Scientist: The target is HflD, the high frequency lysogenization protein of Spiribacter salilacus, or possibly one domain of it. Its sequence is: MRRQPVLSVSREEILGLGAVFLCLSEIRAIAERGQYNTTPIKACLEGLLGQYDNSVGALYGGPEILKPGVQALAQHLSQPQAMQLTQYLLGVIQLDRKLQKQPHRFQGILTGLERTREQARYFDQIDHQSVMFGIAEIYAEQVSGLTPRIMVQGHAQYLQEERNAATIRCLLLSAIRACGLWRMAGGSRFKLVLRRGAIVEAARRYA

The starting design is a 72-residue minibinder: MKDDKEFFEFVKLIFKDMFEDLIESREDEDDPEFRENFEYFARIFRGSNEEEFYRNLEKFFEFFEKYGLFKK

Folding the sequences together gives this model.
């Protein structure tokens, strides 16, 4: 039925939105606690640098890696306790849409990511400092000039450290990519309102 | 409830973004039917409390669908 694809909640869109929340959760861990969680951060980078073949789970290295993000999604939608997380999510959604409307910026991102993939292969380490600073430069060149500007909140001692700032930019670009996957899988802003209960229930089952 | 109030604040931000997106996405600015409907639904949105907003939710959906917000 035609209406069902617009309002249905699929596993792929839950995994895509879960990937967004994984990235946002790691941004908060760095900004608020100075905590670099290697495994989920590498997963976010795999989502950004990897080749998408119609499986969000495969792109991230398997659906298990996305479970903490899916759990965060369920928790946020059932009890949205942090306004900053809401603002990050909406900013990511808005930036994803604005990049769709500016193909020159989108091409700039794709070109920069290909160079970054070559560096990741050369160093055989996806979170190598050169790879992450390269991604942060792509974000600064192609995304930071757009509105909204996502203002990450946290402790100044963590936010002022150059490596943390670069990592946060990597995670923001990774979140925007994940948002695109969510959208391509059928996710939408309006579903967050109309299908809140269904999304929470599905997230709890897949987490 | 506290959770419902905080979620409604989230909903208001989503709808504000959808209205802004719809007007920014228009290629044909000389469409009196669109402008009249946009002004009507934007006024309802801005003037509604939570109960009134959810009562009109299906009408908002039909408006956004009619004017292409959900086209890919």
């Amino acid at each position: 039925m035609r209406r069902q694809p617009v309002l249905s909640v699929s596993r792929e869109e839950i995994l895509g939105l879960g990937a967004v929340f994984l990235c946002l959760s790691e941004i908060r861990a760095i900004a608020e606690r100075g905590q670099y969680n290697t495994t989920p951060i590498k997963a976010c980078l795999e989502g950004l640098l990897g080749q998408y073949d119609n499986s969000v789970g495969a792109l991230y290295g398997g659906p298990e890696i996305l479970k903490p993000g899916v759990q965060a999604l369920a928790q946020h939608l059932s009890q949205p306790q942090a306004m900053q997380l809401t603002q990050y999510l909406l900013g990511v959604i808005q930036l994803d849409r604005k990049l769709q409307k500016q193909p020159h910026r989108f091409q700039g991102i794709l070109t920069g990511l290909e160079r970054t993939r070559e560096q990741a292969r050369y160093f055989d380490q996806i979170d190598h400092q050169s790879v992450m600073f390269g991604i942060a430069e792509i974000y600064a060149e192609q995304v930071s000039g757009l509105t909204p500007r996502i203002m990450v909140q946290g402790h100044a001692q963590y936010l002022q450290e150059e490596r943390n700032a670069a990592t946060i930019r990597c995670l923001l670009l990774s979140a925007i990519r994940a948002c695109g996957l969510w959208r391509m899988a059928g996710g939408s802003r309006f579903k967050l309102v109309l299908r809140r209960g269904a999304i929470v229930e599905a997230a709890r089952r897949y987490a | 409830m506290k959770d419902d109030k905080e979620f409604f604040e989230f909903v208001k931000l989503i709808f504000k973004d959808m209205f802004e997106d719809l007007i920014e996405s228009r290629e044909d600015e000389d469409d009196p039917e669109f402008r009249e409907n946009f002004e009507y639904f934007a006024r309802i949105f801005r003037g509604s409390n939570e109960e009134e907003f959810y009562r009109n939710l299906e009408k908002f959906f039909e408006f956004f669908e009619k004017y292409g917000l959900f086209k890919k």

Where does it sit?

Colleague: Its first and third helices cover a mostly helical, hydrophobic patch that includes target L77, L90, F190 and V193, bordered by Q94, R97 and R189. All structures and binding changes here are computed predictions, with nothing measured.

Scientist: The first step is F15->L + L57->R + F70->M. All three original binder residues touch target F190; F15 also reaches V193, and L57 both V193 and L194. What happens?

Colleague: Predicted affinity falls sharply, so the start remains the parent sequence. None of the replacements keeps a steady contact. Stripping hydrophobic cover from F190 probably hurts, though no single mutation can be blamed.

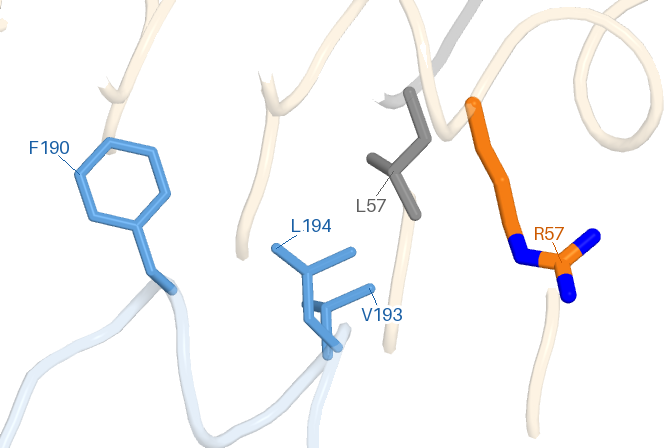
L57->R by target F190, V193 and L194, with the old side chain gray, the new one orange and target residues blue. These views use one predicted model apiece and draw its polar contacts as dashes; some don't hold up in repeat predictions, and the text doesn't count them.

Scientist: What about F10->Y? Binder F10 nestles among target L77, T86, L89 and L192.

Colleague: It is a far poorer predicted binder, and no reliable pose emerges. The added hydroxyl may be hard to accommodate in such nonpolar surroundings.

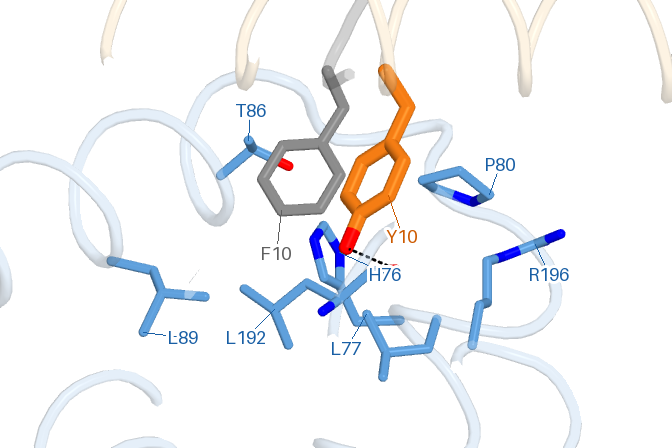
F10->Y among target L77, T86, L89 and L192.

Scientist: Next is D17->S. The binder's aspartate hydrogen-bonds to target Q94 and forms a salt bridge with R189.

Colleague: That is predicted to strengthen binding, and it enters the parent sequence. S17 rests against L90 and Q94 and hydrogen-bonds to R189, while backbone hydrogen bonds link it to Q94 and R189. A small, neutral side chain may fit beside L90 more easily than a charged one.

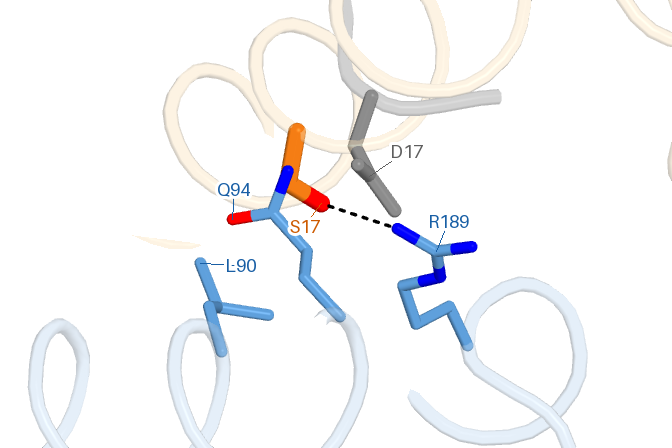
D17->S beside target L90, Q94 and R189.

Scientist: And I14->Q + S17->Q + M18->W? Binder I14 touches target L90, R189, L192 and V193, S17 has the contacts just described, and M18 leans on R189.

Colleague: It scores far below the parent sequence, without a dependable pose. Burying a polar group and enlarging two neighbors could each disrupt the fit.

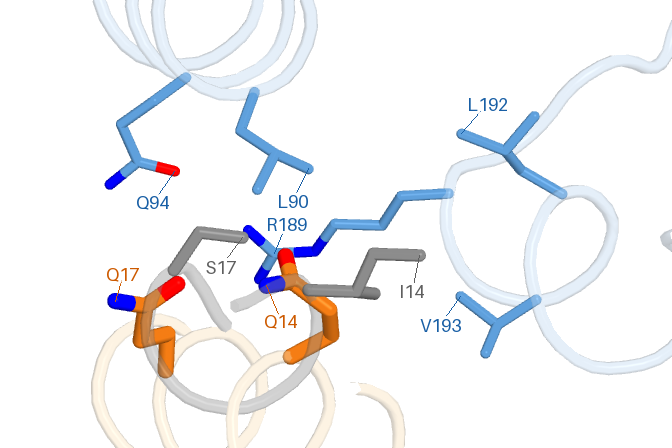
I14->Q and S17->Q near target L90, Q94, R189, L192 and V193.

Scientist: Then comes F15->M + L57->T + K72->R. Binder F15 now contacts target V193, L57 contacts L194, and K72 grazes Q100.

Colleague: This step is predicted to weaken binding greatly. R72 gains a backbone hydrogen bond with target R97, but M15 and T57 have no lasting contacts. Lost hydrophobic packing is again a plausible cause, although the mutations are not separated.

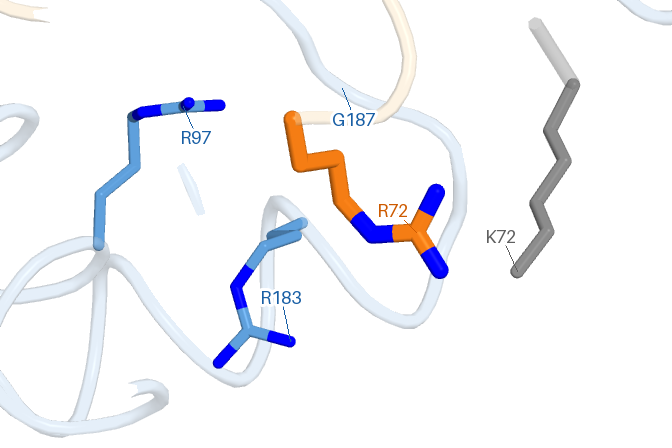
K72->R near target R97 and R183, with the old binder overlaid on the new pose.

Scientist: How about E65->P? This glutamate in the binder's third helix only brushes target R2, R3 and Q4.

Colleague: Predicted affinity drops steeply. P65 makes no steady contact, but so little was there that contacts hardly explain it. Proline lacks a backbone amide hydrogen and may distort the helix.

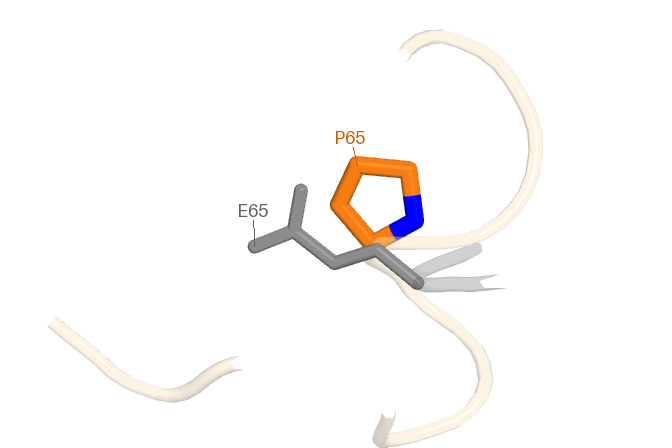
E65->P, with the old binder overlaid on the new pose and no target residue close enough to draw.

Scientist: What does M18->D do, where the binder's methionine lies against target R189?

Colleague: It makes a much poorer predicted binder, with no trustworthy pose. An acid near arginine sounds attractive, but this spot probably favors a long nonpolar chain along the arginine's stem.

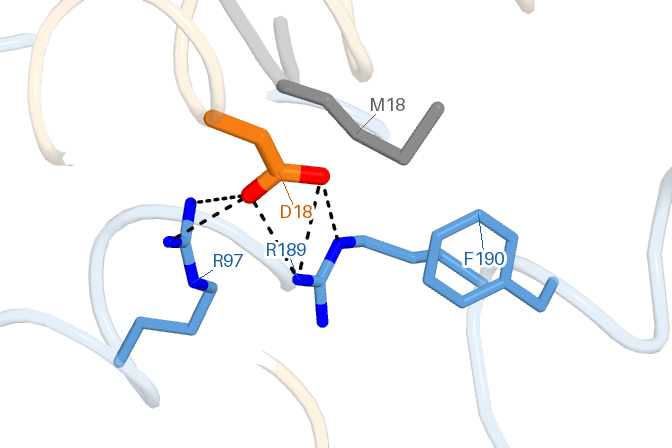
M18->D near target R97, R189 and F190.

Scientist: The next step is K72->F, replacing the binder's terminal lysine, which just skims target Q100.

Colleague: It scores below the parent sequence. F72 meets target R97 and makes backbone hydrogen bonds with R189 and F190, so the added contacts leave the decline unexplained.

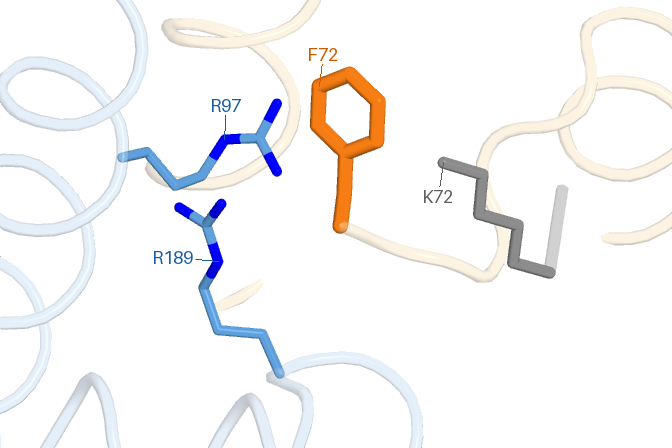
K72->F near target R97 and R189, with the old binder overlaid on the new pose.

Scientist: Consider F7->V + M18->Q + D21->S. Binder F7 touches target R196 and M18 touches R189. D21 contacts R97, hydrogen-bonds to Q94 and forms a salt bridge with R189.

Colleague: Predicted affinity falls a long way, and the binder cannot be placed with confidence. An aromatic ring, a nonpolar chain and a charge disappear together, and any of them could matter.

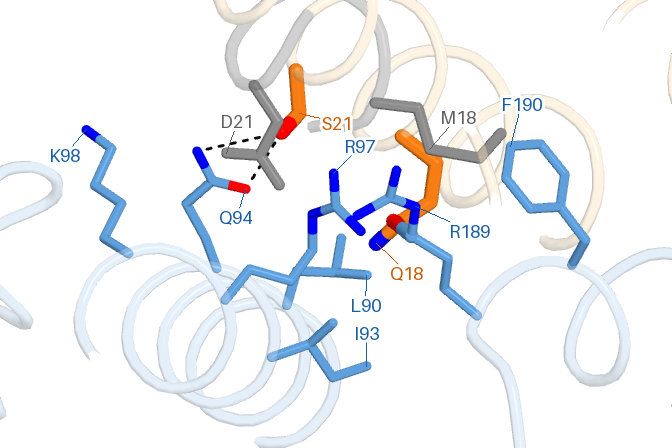
D21->S and M18->Q near target Q94, R97, R189 and F190.

Scientist: And E24->D? The binder's glutamate forms a salt bridge with target K98.

Colleague: That is predicted to weaken binding substantially. D24 keeps the bridge and also presses against K98, so the contacts offer no explanation. Aspartate's shorter reach or lower helix propensity might be responsible.

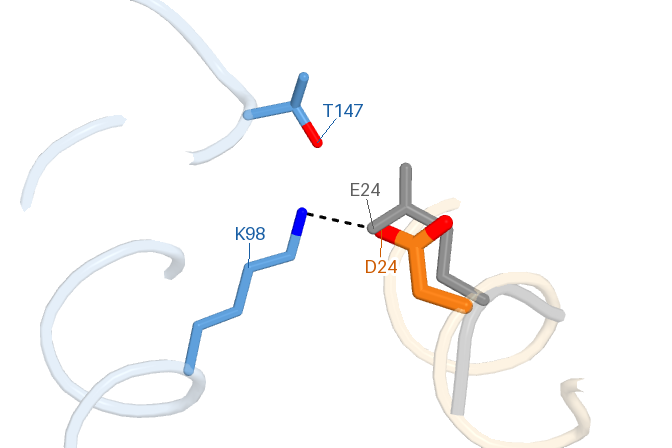
E24->D near target K98 and T147.

Scientist: What about F10->Q? In this parent sequence, the binder's ring touches target L77, P80, T86 and L192.

Colleague: It scores far lower. The pose shifts, and Q10 lies against M83 and T86, leaving both leucines behind. As with tyrosine, the pocket seems to prefer a wholly nonpolar side chain.

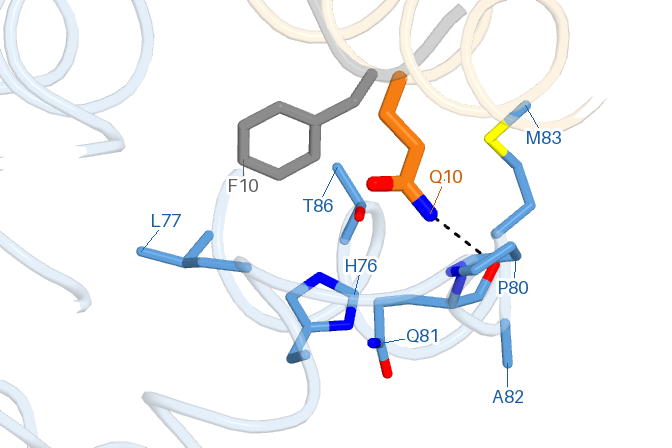
F10->Q near target L77, P80, M83 and T86.

Scientist: Now F60->Y, at a position in the binder's third helix with no consistent target contact.

Colleague: Predicted affinity rises, and Y60 is carried forward. It has no consistent contact either, but binder L57 gains one with target F190, and binder L69 gains a backbone hydrogen bond with R97. The benefit may be indirect, through how the binder settles.

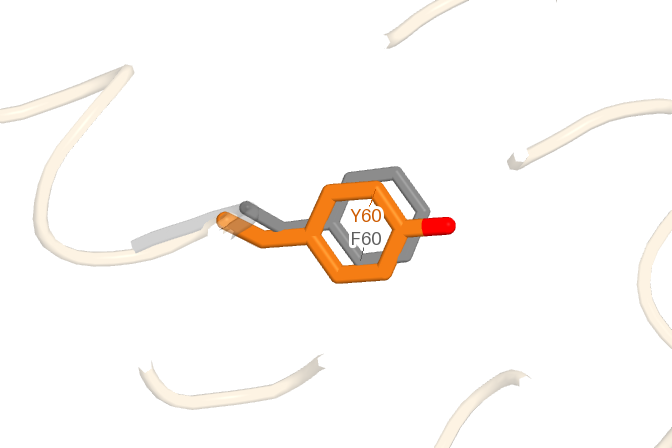
F60->Y, with no target residue close enough to draw.

Scientist: What happens with I14->V? The binder's isoleucine sits against target L90, R189, L192 and V193.

Colleague: Predicted affinity is about unchanged, and the parent sequence keeps I14. Valine retains all but L192, which binder F10 picks up. A slightly smaller branched hydrophobe apparently suffices.

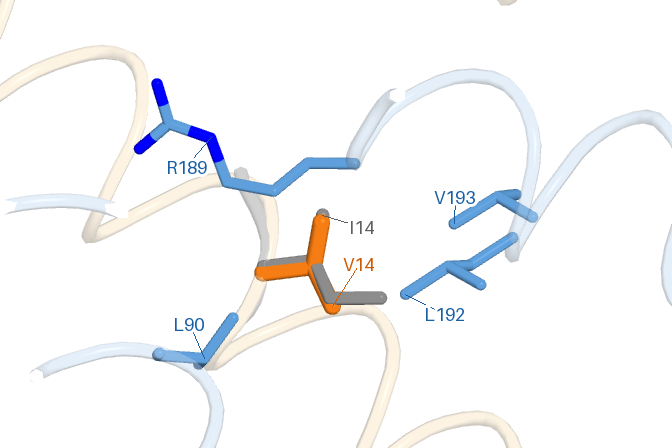
I14->V among target L90, R189, L192 and V193.

Scientist: Then I14->V + D21->P + L69->I? Binder I14 has those same four partners, D21 engages target Q94, R97 and R189, and L69 has its backbone hydrogen bond with R97.

Colleague: This is a far poorer predicted binder, lacking any convincing pose. Since valine alone is tolerated, suspicion falls on the other mutations, especially the proline, which removes a charge and could bend the first helix.

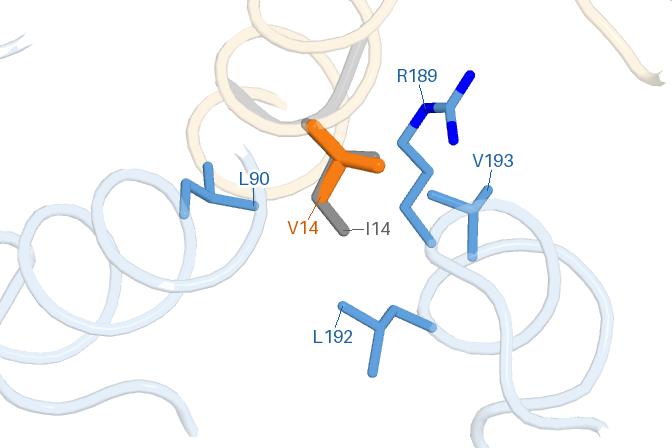
I14->V near target L90, R189, L192 and V193.

Scientist: The next step is F61->W, where the binder's ring meets target F190.

Colleague: It scores about level with the parent sequence and is not kept. W61 still meets F190, while contacts elsewhere come and go. There seems to be room for a larger aromatic, with no evident reward.

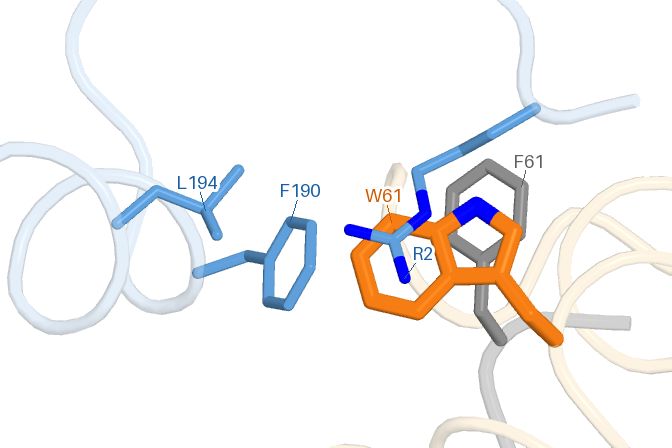
F61->W near target R2, F190 and L194, with the old binder overlaid on the new pose.

Scientist: And D3->K + V11->A + L69->M? Binder D3 scarcely reaches target R196, V11 touches V193, and L69 makes that backbone hydrogen bond with R97.

Colleague: Together they are predicted to strengthen binding, giving a new parent sequence. K3 has no steady partner, A11 still touches V193, and M69 lies against R97. Binder F7 gains P80 and V193, and F10 gains L192, though I14 and L57 lose some contacts. Alanine may let the first helix settle closer, but the credit belongs to the set.

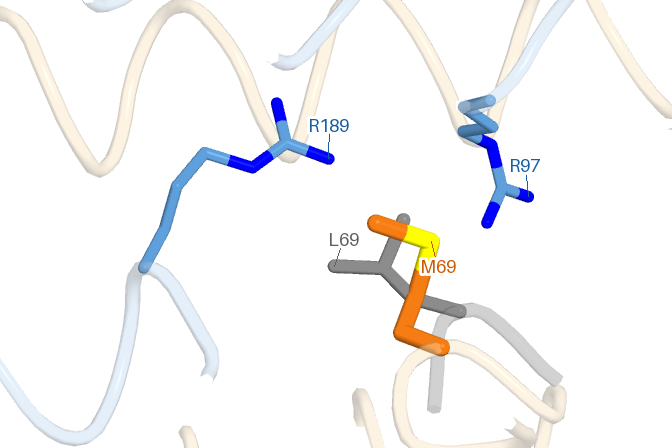
L69->M near target R97 and R189.

Scientist: What does F10->Y do in this background, with the binder's ring against target L77, P80, T86 and L192?

Colleague: Predicted affinity falls, though less steeply than before. Y10 hydrogen-bonds to the L192 backbone and reaches R196, but loses T86. Binder F53 also loses V193, and Y60 and F64 lose F190. Accommodating the hydroxyl seems to cost packing elsewhere.

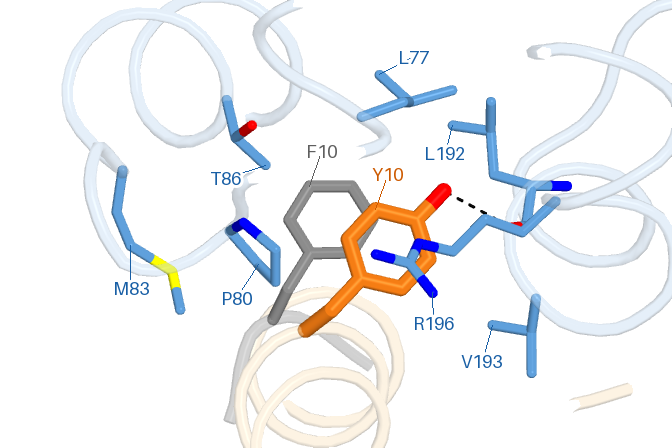
F10->Y among target L77, P80, T86, L192 and R196.

Scientist: And I14->V here, where the binder's isoleucine touches target L90, R189 and V193?

Colleague: Predicted binding again stays about the same, so I14 remains. V14 gives up L90 but holds the other two, consistent with some tolerance for size.

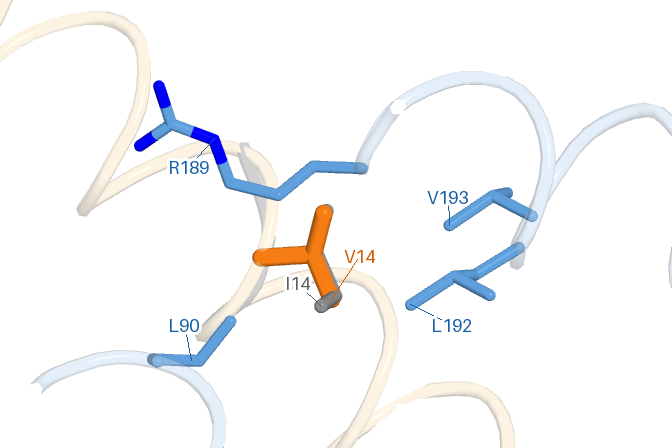
I14->V beside target L90, R189, L192 and V193.

Scientist: Which design comes out best overall?

Colleague: The one with D3->K + V11->A + D17->S + F60->Y + L69->M. It is a far better predicted binder than the start, with a confidently modelled interface. Its sequence is: MKKDKEFFEFAKLIFKSMFEDLIESREDEDDPEFRENFEYFARIFRGSNEEEFYRNLEKYFEFFEKYGMFKK

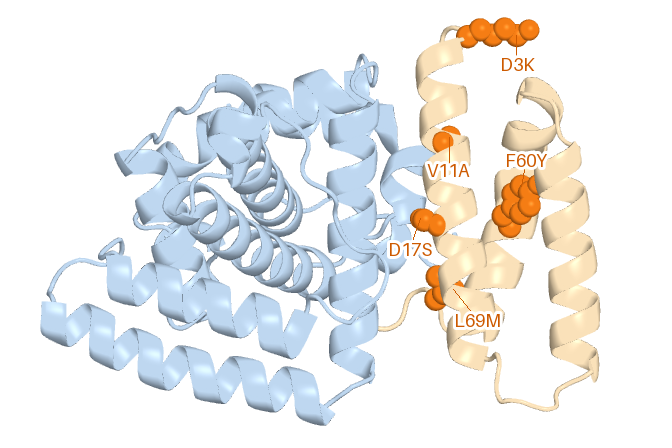
The final complex, with the target pale blue, the binder pale orange and side chains that differ from the start as orange spheres.

Scientist: So what does this target want from a binder?

Colleague: The predictions favor a hydrophobic core with a polar edge. Binder position 10 does best with phenylalanine against target L77, P80, T86 and L192, and position 14 takes isoleucine or valine. Around target F190 and V193, the best design places binder F7, F15, M18, L57, Y60, F61, F64 and F70, though several were changed only in groups and F64 never was. Tyrosine is favored at 60, and 61 tolerates tryptophan.

At the edge, the predictions favor serine at binder position 17 and glutamate at 24, facing target K98. Binder D21 pairs with target R189, though its value is never isolated. They argue against polar groups at 10, aspartate at 18 or 24, phenylalanine at 72, proline in these helices, and thinning the hydrophobic cover over target F190 and V193.